A valine, small and oily among the lysines and glutamates of a helix, marked the site studied here on a thioesterase from Agathobacter. The binder was a nanobody of 121 residues. Every structure was modelled, and every verdict on binding was a prediction drawn from the modelled interface, with nothing measured.

Target sequence: MLDEEKLRKLYEVNPFNQTLGGEILEIKEGYAKGRLEMDARYENIYGGMHGGCLFTLADSLCGIAAATYGHYVTTLNGNINYLRAAKNCREVICEAQVVRMGRTIGVIDYTICGDDGTLFATGTFHYYALQEELE

Starting nanobody: EVQLVESGGGTVQPGGSLRLSCEVSGTDFRRVVAGWDRQAPGKQRELVATITSAGTTKYADSVKGRFAISRDKDKNTVYLEMNNLKPEDTAVYYCDVYYIDRKRPKLIDSWGQGTQVTVSS

Folding the sequences together gives this model.
Amino acid sequence: MLDEEKLRKLYEVNPFNQTLGGEILEIKEGYAKGRLEMDARYENIYGGMHGGCLFTLADSLCGIAAATYGHYVTTLNGNINYLRAAKNCREVICEAQVVRMGRTIGVIDYTICGDDGTLFATGTFHYYALQEELE
Amino acid sequence: EVQLVESGGGTVQPGGSLRLSCEVSGTDFRRVVAGWDRQAPGKQRELVATITSAGTTKYADSVKGRFAISRDKDKNTVYLEMNNLKPEDTAVYYCDVYYIDRKRPKLIDSWGQGTQVTVSS
Repeated sequence: MLDEEKLRKLYEVNPFNQTLGGEILEIKEGYAKGRLEMDARYENIYGGMHGGCLFTLADSLCGIAAATYGHYVTTLNGNINYLRAAKNCREVICEAQVVRMGRTIGVIDYTICGDDGTLFATGTFHYYALQEELE
Repeated sequence: EVQLVESGGGTVQPGGSLRLSCEVSGTDFRRVVAGWDRQAPGKQRELVATITSAGTTKYADSVKGRFAISRDKDKNTVYLEMNNLKPEDTAVYYCDVYYIDRKRPKLIDSWGQGTQVTVSS
């Protein structure tokens, strides 16, 4: 029953995602994996990927992971722990895994790693499930 | 109501070129993701190319390097330039757009009527 095509389109229609250029690599029930290529426009003053870009990627993918359960969602809160500068990488990869999807509130954990597996960031997002269904 | 008007199809010989056009109305063109899909006889519809409002493009591997998608904001039109056409490119080509209806946040996905492209030896 998972409509992967609709979920990919949902990610792609986000104007901020269009600006950043991120890409979904995999969607499964309660899970989404995506990537964001490094671009000079995304660098912080030290040459690493800006923490705001990492946060946006996480928010977007965690939202898609929550939406795999059939409802449009909106972000209630999110946190990020910046564990290592995202430097010397061609791309970052975010994996989002639903911890719990209740009737109204979803809890999603994520990690952000470099293409070599180095852990750059981790955190959790909470989403409100809207009444609107993806169908 | 979104309207999609496709044109530019036709019959060409292998190695030839065509340009498809899709005029989009009834929605804010600045906010759509637009694209082209195709369906050959007896096959499922497949993605050919997409372009975001920011100009980011994606292509199916089978057309990469031969096809180019573009958009003209002044004419609300999406183009597909098809070069070095092969018999396997024969299909009905469909323009599609998708966007969020912000009044009830729902994804809207609209398709045109299709235009035939035939590559015959």

Residues are numbered sequentially along each chain, not by an antibody scheme. The valine, target V13, was covered by the nanobody's V33 in CDR1 and by Y98, I100 and L107 in CDR3. Nearby, binder K58 paired with target E12 and binder D109 with target K9, while T52, S53 and A54 of CDR2 met target Q18. Each mutant was built on, and compared with, the best design so far, called the working design. All mutations were in the nanobody.

R31→Y + T52→Q + P105→Q was expected to be a weaker binder than the start. In CDR1, Y31 only grazed target Q18, and in CDR2, Q52 lay against Q18 as the threonine had. Q105 in CDR3 stayed as loosely placed as the proline. The mutations added little, and the salt bridge from binder K58 to target E12 disappeared.

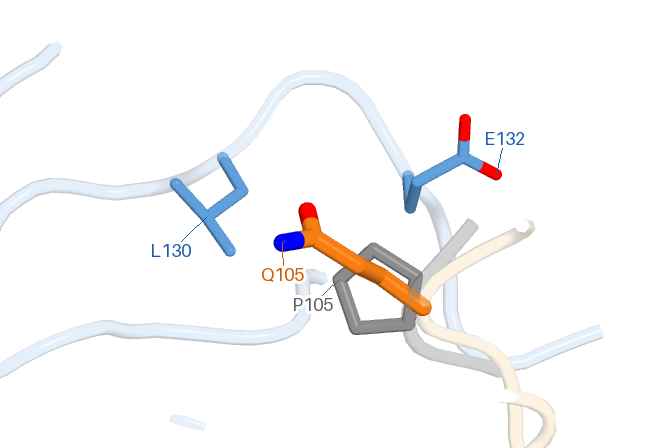
P105→Q near target L130 and E132, with the old side chain in gray, the new one in orange and target residues in blue. The close-ups each come from a single predicted structure, whose polar contacts are dashed; the discussion ignores those that don't recur across predictions.

L107→I also gave a weaker predicted binder. Both residues hydrogen-bonded through the backbone to target Y72 and rested on K6 and K9, but isoleucine touched L10 in place of V13. Binder V33 left V13 too. Isoleucine branches closer to the backbone than leucine, so shape probably mattered here as well as hydrophobicity.

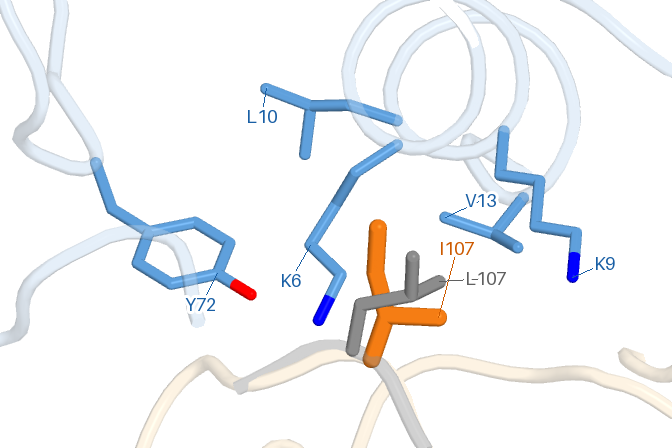
L107→I with target K6, K9, L10, V13 and Y72.

With Y99→L + P105→K + L107→N, all in CDR3, the nanobody was expected to bind far more weakly. The mutant could not be placed reliably on the target, so no new contacts could be read. Y99 and P105 had been peripheral, which made the loss of the well-packed leucine a plausible, though unproven, cause.

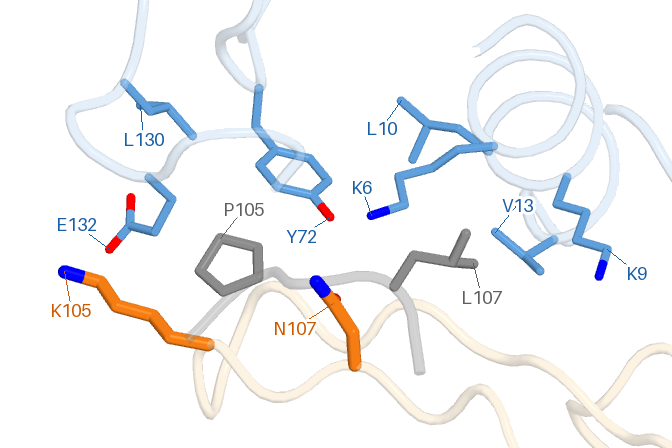
L107→N and P105→K laid onto the earlier design's pose, with target K6, K9, L10, V13, Y72, L130 and E132.

Y98→Q + R102→K + L107→Q was likewise predicted to be a far weaker binder, and its position on the target was uncertain. R102 had made no lasting contact, but Y98 and L107 had both covered target K9 and V13. Polar glutamines were probably poor partners for a valine and the hydrocarbon stem of a lysine.

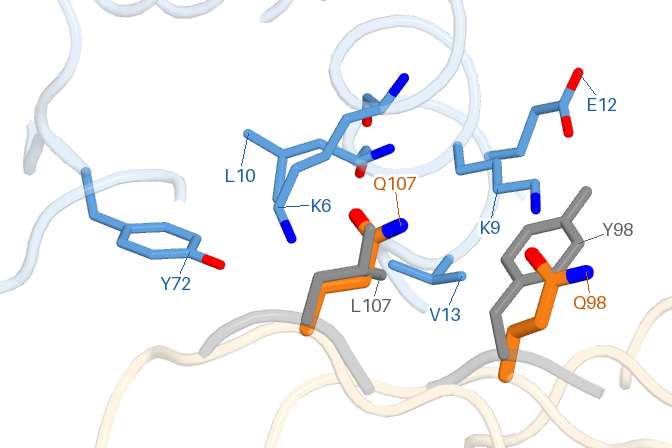
L107→Q and Y98→Q with target K6, K9, L10, E12, V13 and Y72.

For D109→N, the expectation was a weaker binder. The CDR3 aspartate had formed a salt bridge with target K9, despite lying near the negative E5, whereas neutral asparagine held no stable contact. The surroundings shifted as well: binder R31 and V33 gained packing, but Y98 lost both V13 and its hydrogen bond to E12. The cost may therefore have come from the rearrangement as much as from the missing charge.

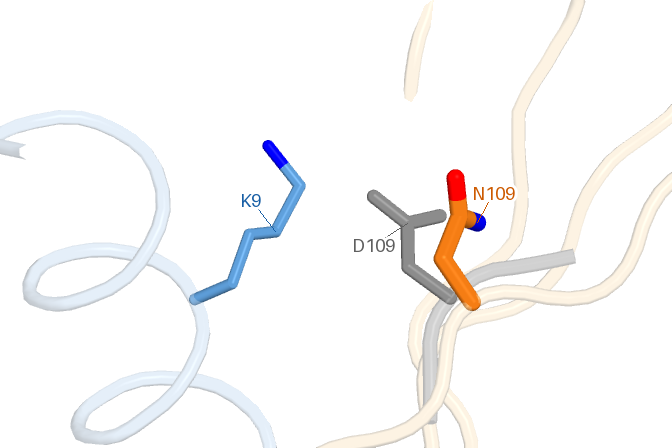
D109→N beside target K9.

Y99→W was expected to be a stronger binder and became the working design. Tryptophan, like tyrosine, merely brushed target V13. Elsewhere the bridge from binder K58 to target E12 was lost, and binder D96 came near the like-charged E5. These contacts did not explain the gain.

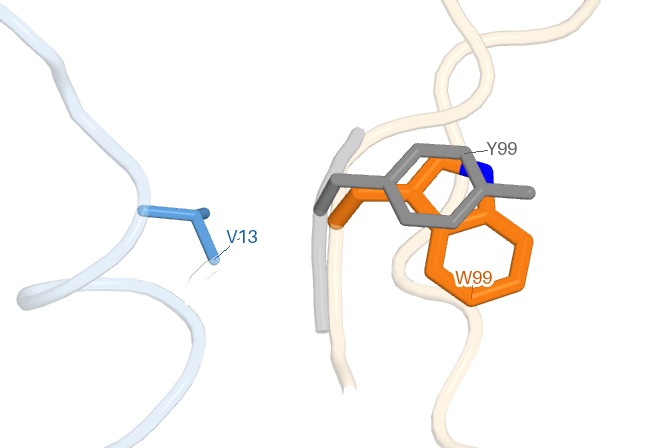
Y99→W beside target V13.

T56→R + I100→F + P105→I produced a stronger predicted binder again, and all three mutations were kept. In CDR2, T56 had hardly reached target Q18. The longer arginine hydrogen-bonded to Y42 and the backbone of T19 and L20, and lay on G21, although it approached the positive R41. In CDR3, F100 settled on target L10 and Y72, where isoleucine had touched V13, and I105 rested on E132. Binder K58 also regained E12. The larger side chains plausibly helped by widening the interface, but their shares could not be separated.

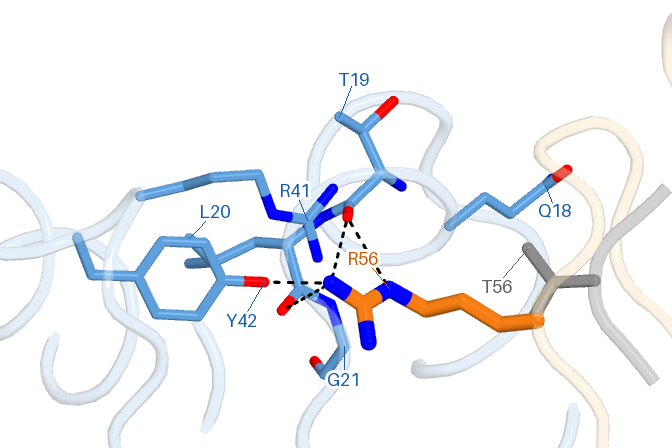
T56→R with target Q18, T19, L20, G21, R41 and Y42.

The mutant S53→A + A54→L + Y98→F was expected to be a weaker binder than this working design. A53 kept the backbone hydrogen bond to target Q18 but lacked serine's side-chain bond. L54 pressed on Q18 and T19, which alanine had only skimmed, and F98 traded tyrosine's hydrogen bond to E12 for packing. Binder R56 lost its bonds to target L20 and Y42. The added bulk apparently did not repay the lost polar contacts.

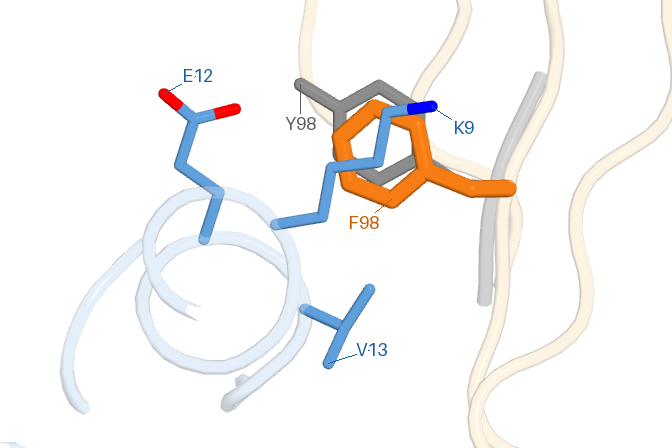
Y98→F with target K9, E12 and V13.

R30→D + A34→L + K58→R + Y98→F was predicted to be a stronger binder, and it took over as the working design. Positions 30 and 34 in CDR1 had no persistent target contact before or after. K58 had paired with target E12 alone, whereas arginine, with its broad charged tip, bridged both E5 and E12 and lay against R8 despite their shared charge. F98 packed on K9, E12 and V13, while binder T50 now supplied a hydrogen bond to E12 and framework L47 met E5. Some CDR2 bonds to Q18 and L20 lapsed. R58 offered an attractive explanation but was not tested alone, and Y98→F had now appeared in both a gain and a loss.

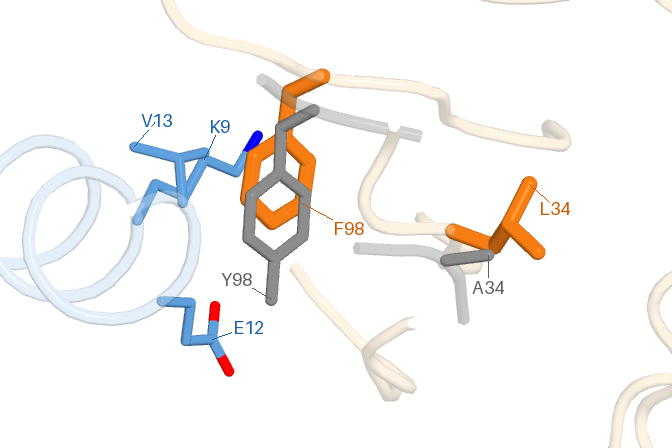
Y98→F and A34→L, with target K9, E12 and V13.

From R56→K + K106→Y + L107→D came a weaker predicted binder. K56 gave up arginine's bonds to the backbone of target Q18 and T19, reaching G21 and pairing with E23 instead. Y106 leaned on Y72, which lysine had scarcely met. D107 formed a salt bridge with K6 and an extra hydrogen bond to Y72, but no longer covered K9 or V13. Exposed salt bridges compete with water, and these may have been poor compensation for leucine's packing.

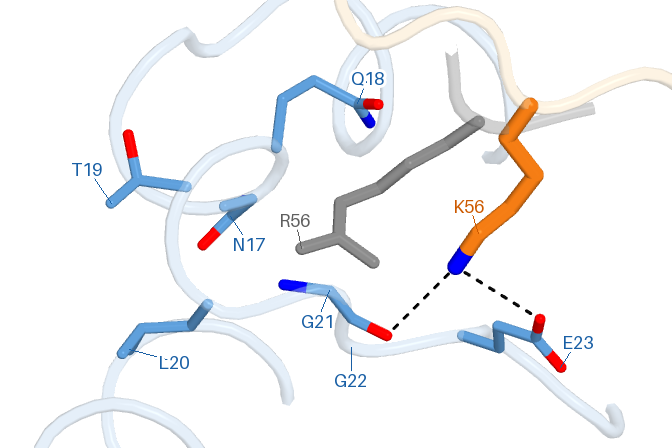
R56→K with target Q18, T19, L20, G21 and E23.

W99→F + F100→I + K106→Y + L107→W was expected to be a far weaker binder. F99 remained marginal, and Y106 again lay on target Y72. I100 barely reached V13, where phenylalanine had by now spanned L10, V13 and Y72. W107 kept the backbone bond to Y72 and packed against it, but abandoned K6, K9 and V13. Much of CDR3's hold on the helix was gone, suggesting that aromatic contacts with Y72 could not replace it.

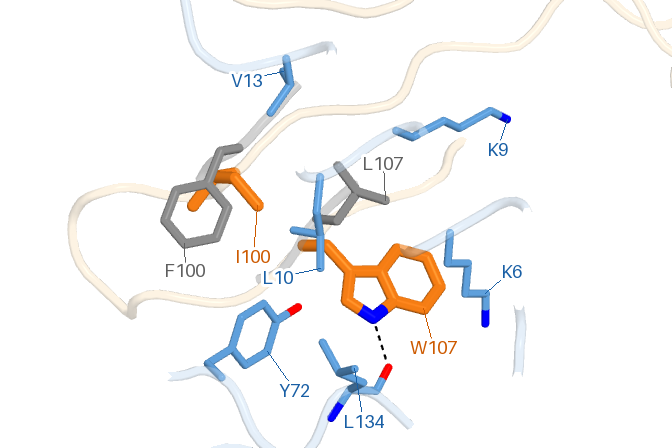
L107→W and F100→I with target K6, K9, L10, V13 and Y72.

D109→S left the expected binding about the same, and the working design stood. Serine only grazed target K9, so the aspartate's salt bridge seemed dispensable here, in contrast to the earlier asparagine result. In this working design binder D96 also paired with K9, which may have cushioned the loss.

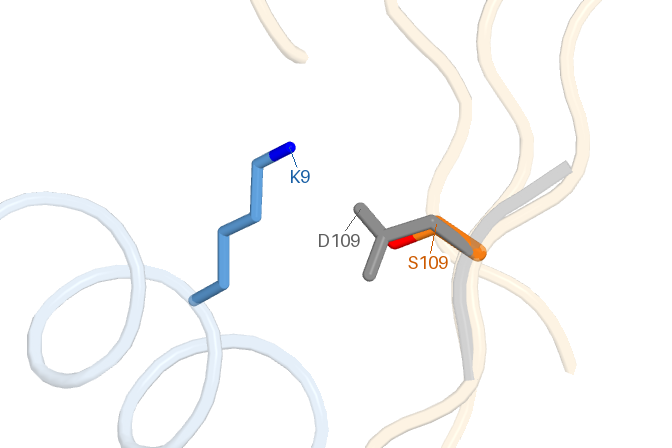
D109→S beside target K9.

F100→H made for a weaker predicted binder. Histidine still touched target V13 and Y72, and added a hydrogen bond to Y72, but fell short of L10. Binder L107 shifted onto L10 and off K6. Because this mutation came alone, it gave direct support to the idea that the patch preferred a large nonpolar ring to a smaller, polar one.

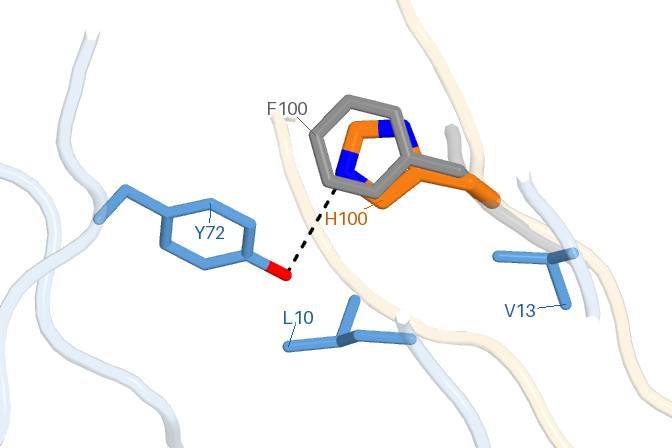
F100→H with target L10, V13 and Y72.

K106→R was expected to be neither a stronger nor a weaker binder, and was not kept. Lysine had brushed target Y72 and E135, while arginine preserved the charge and rested on Y72. Extra contact at this edge of the site appeared to be worth little.

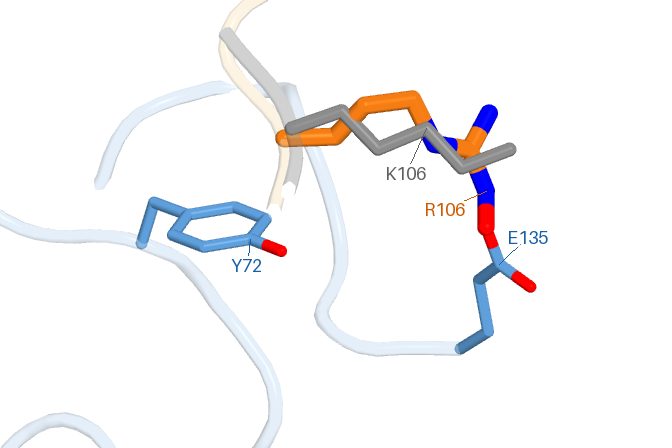
K106→R with target Y72 and E135.

With R56→H, predicted binding again held about level, so arginine stayed. Histidine kept the hydrogen bond to the backbone of target T19 and packed on L20 and G21. It lost the bond to Q18 but avoided the like-charge approach to R41, and binder T52 picked up the Q18 backbone. A full positive charge was apparently unnecessary at position 56.

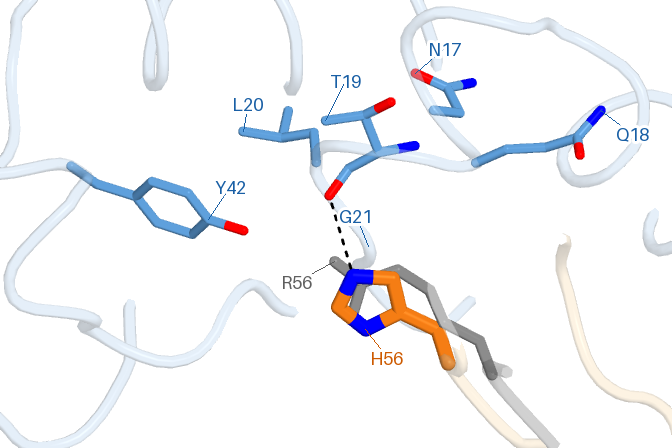
R56→H with target Q18, T19, L20, G21 and Y42.

T52→D + F98→D + F100→M + R104→Y was expected to be a far weaker binder. D52 still lay on target Q18, and Y104 in CDR3 was as remote from E132 as arginine had been. D98 made a salt bridge with K9 but lost the packing on E12 and V13, while M100 retained only Y72. Removing both rings from the helix was the likely cause, perhaps worsened by placing an acid near target E12.

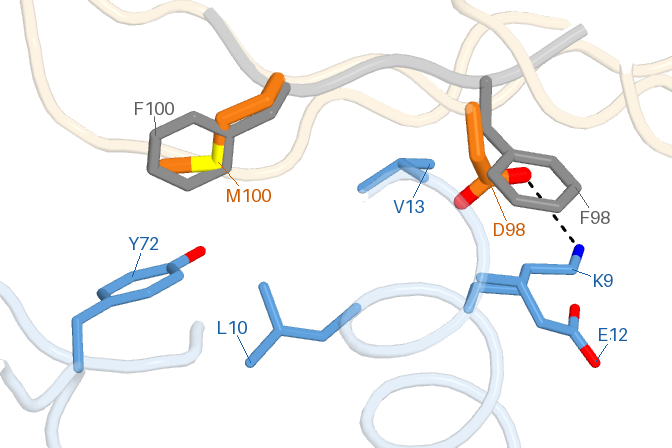
F98→D and F100→M with target K9, L10, E12, V13 and Y72.

A54→G + R56→K + F98→Y gave a comparable predicted binder and was not adopted. G54 replaced alanine's packing on target Q18 with a bond between backbones. K56 exchanged arginine's backbone bonds for one to Y42 and packed on L20 and G21. Y98 recovered its hydrogen bond to E12 as binder T50 lost its own. These trades seemed to balance.

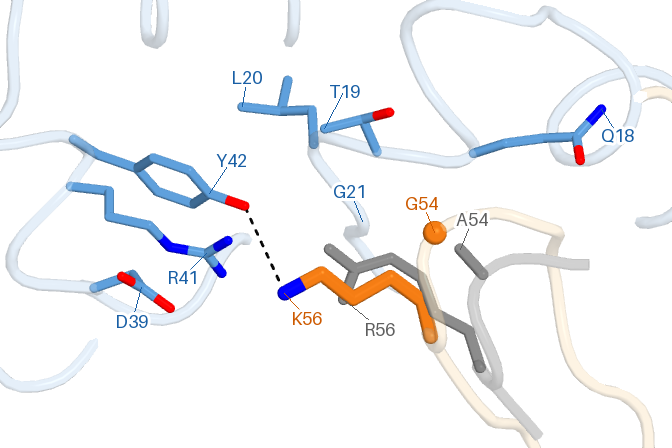
R56→K and A54→G with target Q18, T19, L20, G21, R41 and Y42.

The best design overall therefore carried R30→D + A34→L + T56→R + K58→R + Y98→F + Y99→W + I100→F + P105→I. It had a confidently modelled interface and was expected to be a far stronger binder than the start.

Final nanobody: EVQLVESGGGTVQPGGSLRLSCEVSGTDFDRVVLGWDRQAPGKQRELVATITSAGRTRYADSVKGRFAISRDKDKNTVYLEMNNLKPEDTAVYYCDVFWFDRKRIKLIDSWGQGTQVTVSS

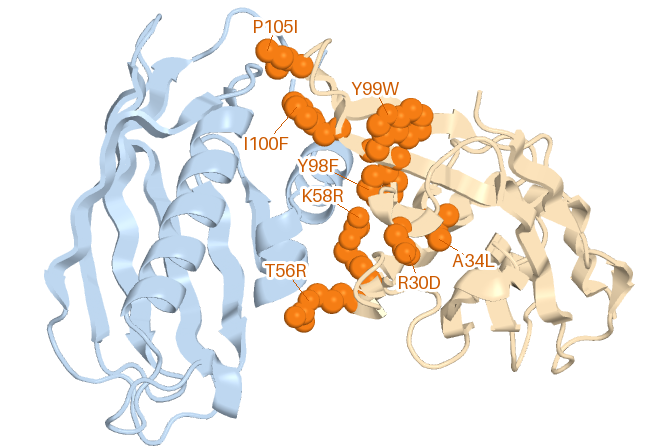
The whole final complex, with the target in pale blue, the binder in pale orange and side chains that differ from the start as orange spheres.

Above all, the predictions favored well-fitted nonpolar cover for target K6, K9, L10, V13 and Y72. That meant leucine at binder position 107, phenylalanine at 100, and phenylalanine or tyrosine at 98. Even isoleucine at 107 or histidine at 100 lowered predicted binding. Polar or charged residues at 98 and 107 appeared only in mutants that fared worse, albeit alongside other mutations, so giving up that packing for a salt bridge was the trade to avoid.

Around this core, the predictions favored polar partners: arginine at binder position 58 for target E5 and E12, serine at 53 for Q18, and at 56 a side chain able to reach and hydrogen-bond around T19 to G21, whether arginine, histidine or perhaps lysine. Of these, only position 56 was varied alone. Tryptophan at 99 helped for reasons the contacts did not reveal. Position 106 accepted lysine or arginine, and 109 accepted serine in the mature design, although asparagine had been unfavorable in the starting one.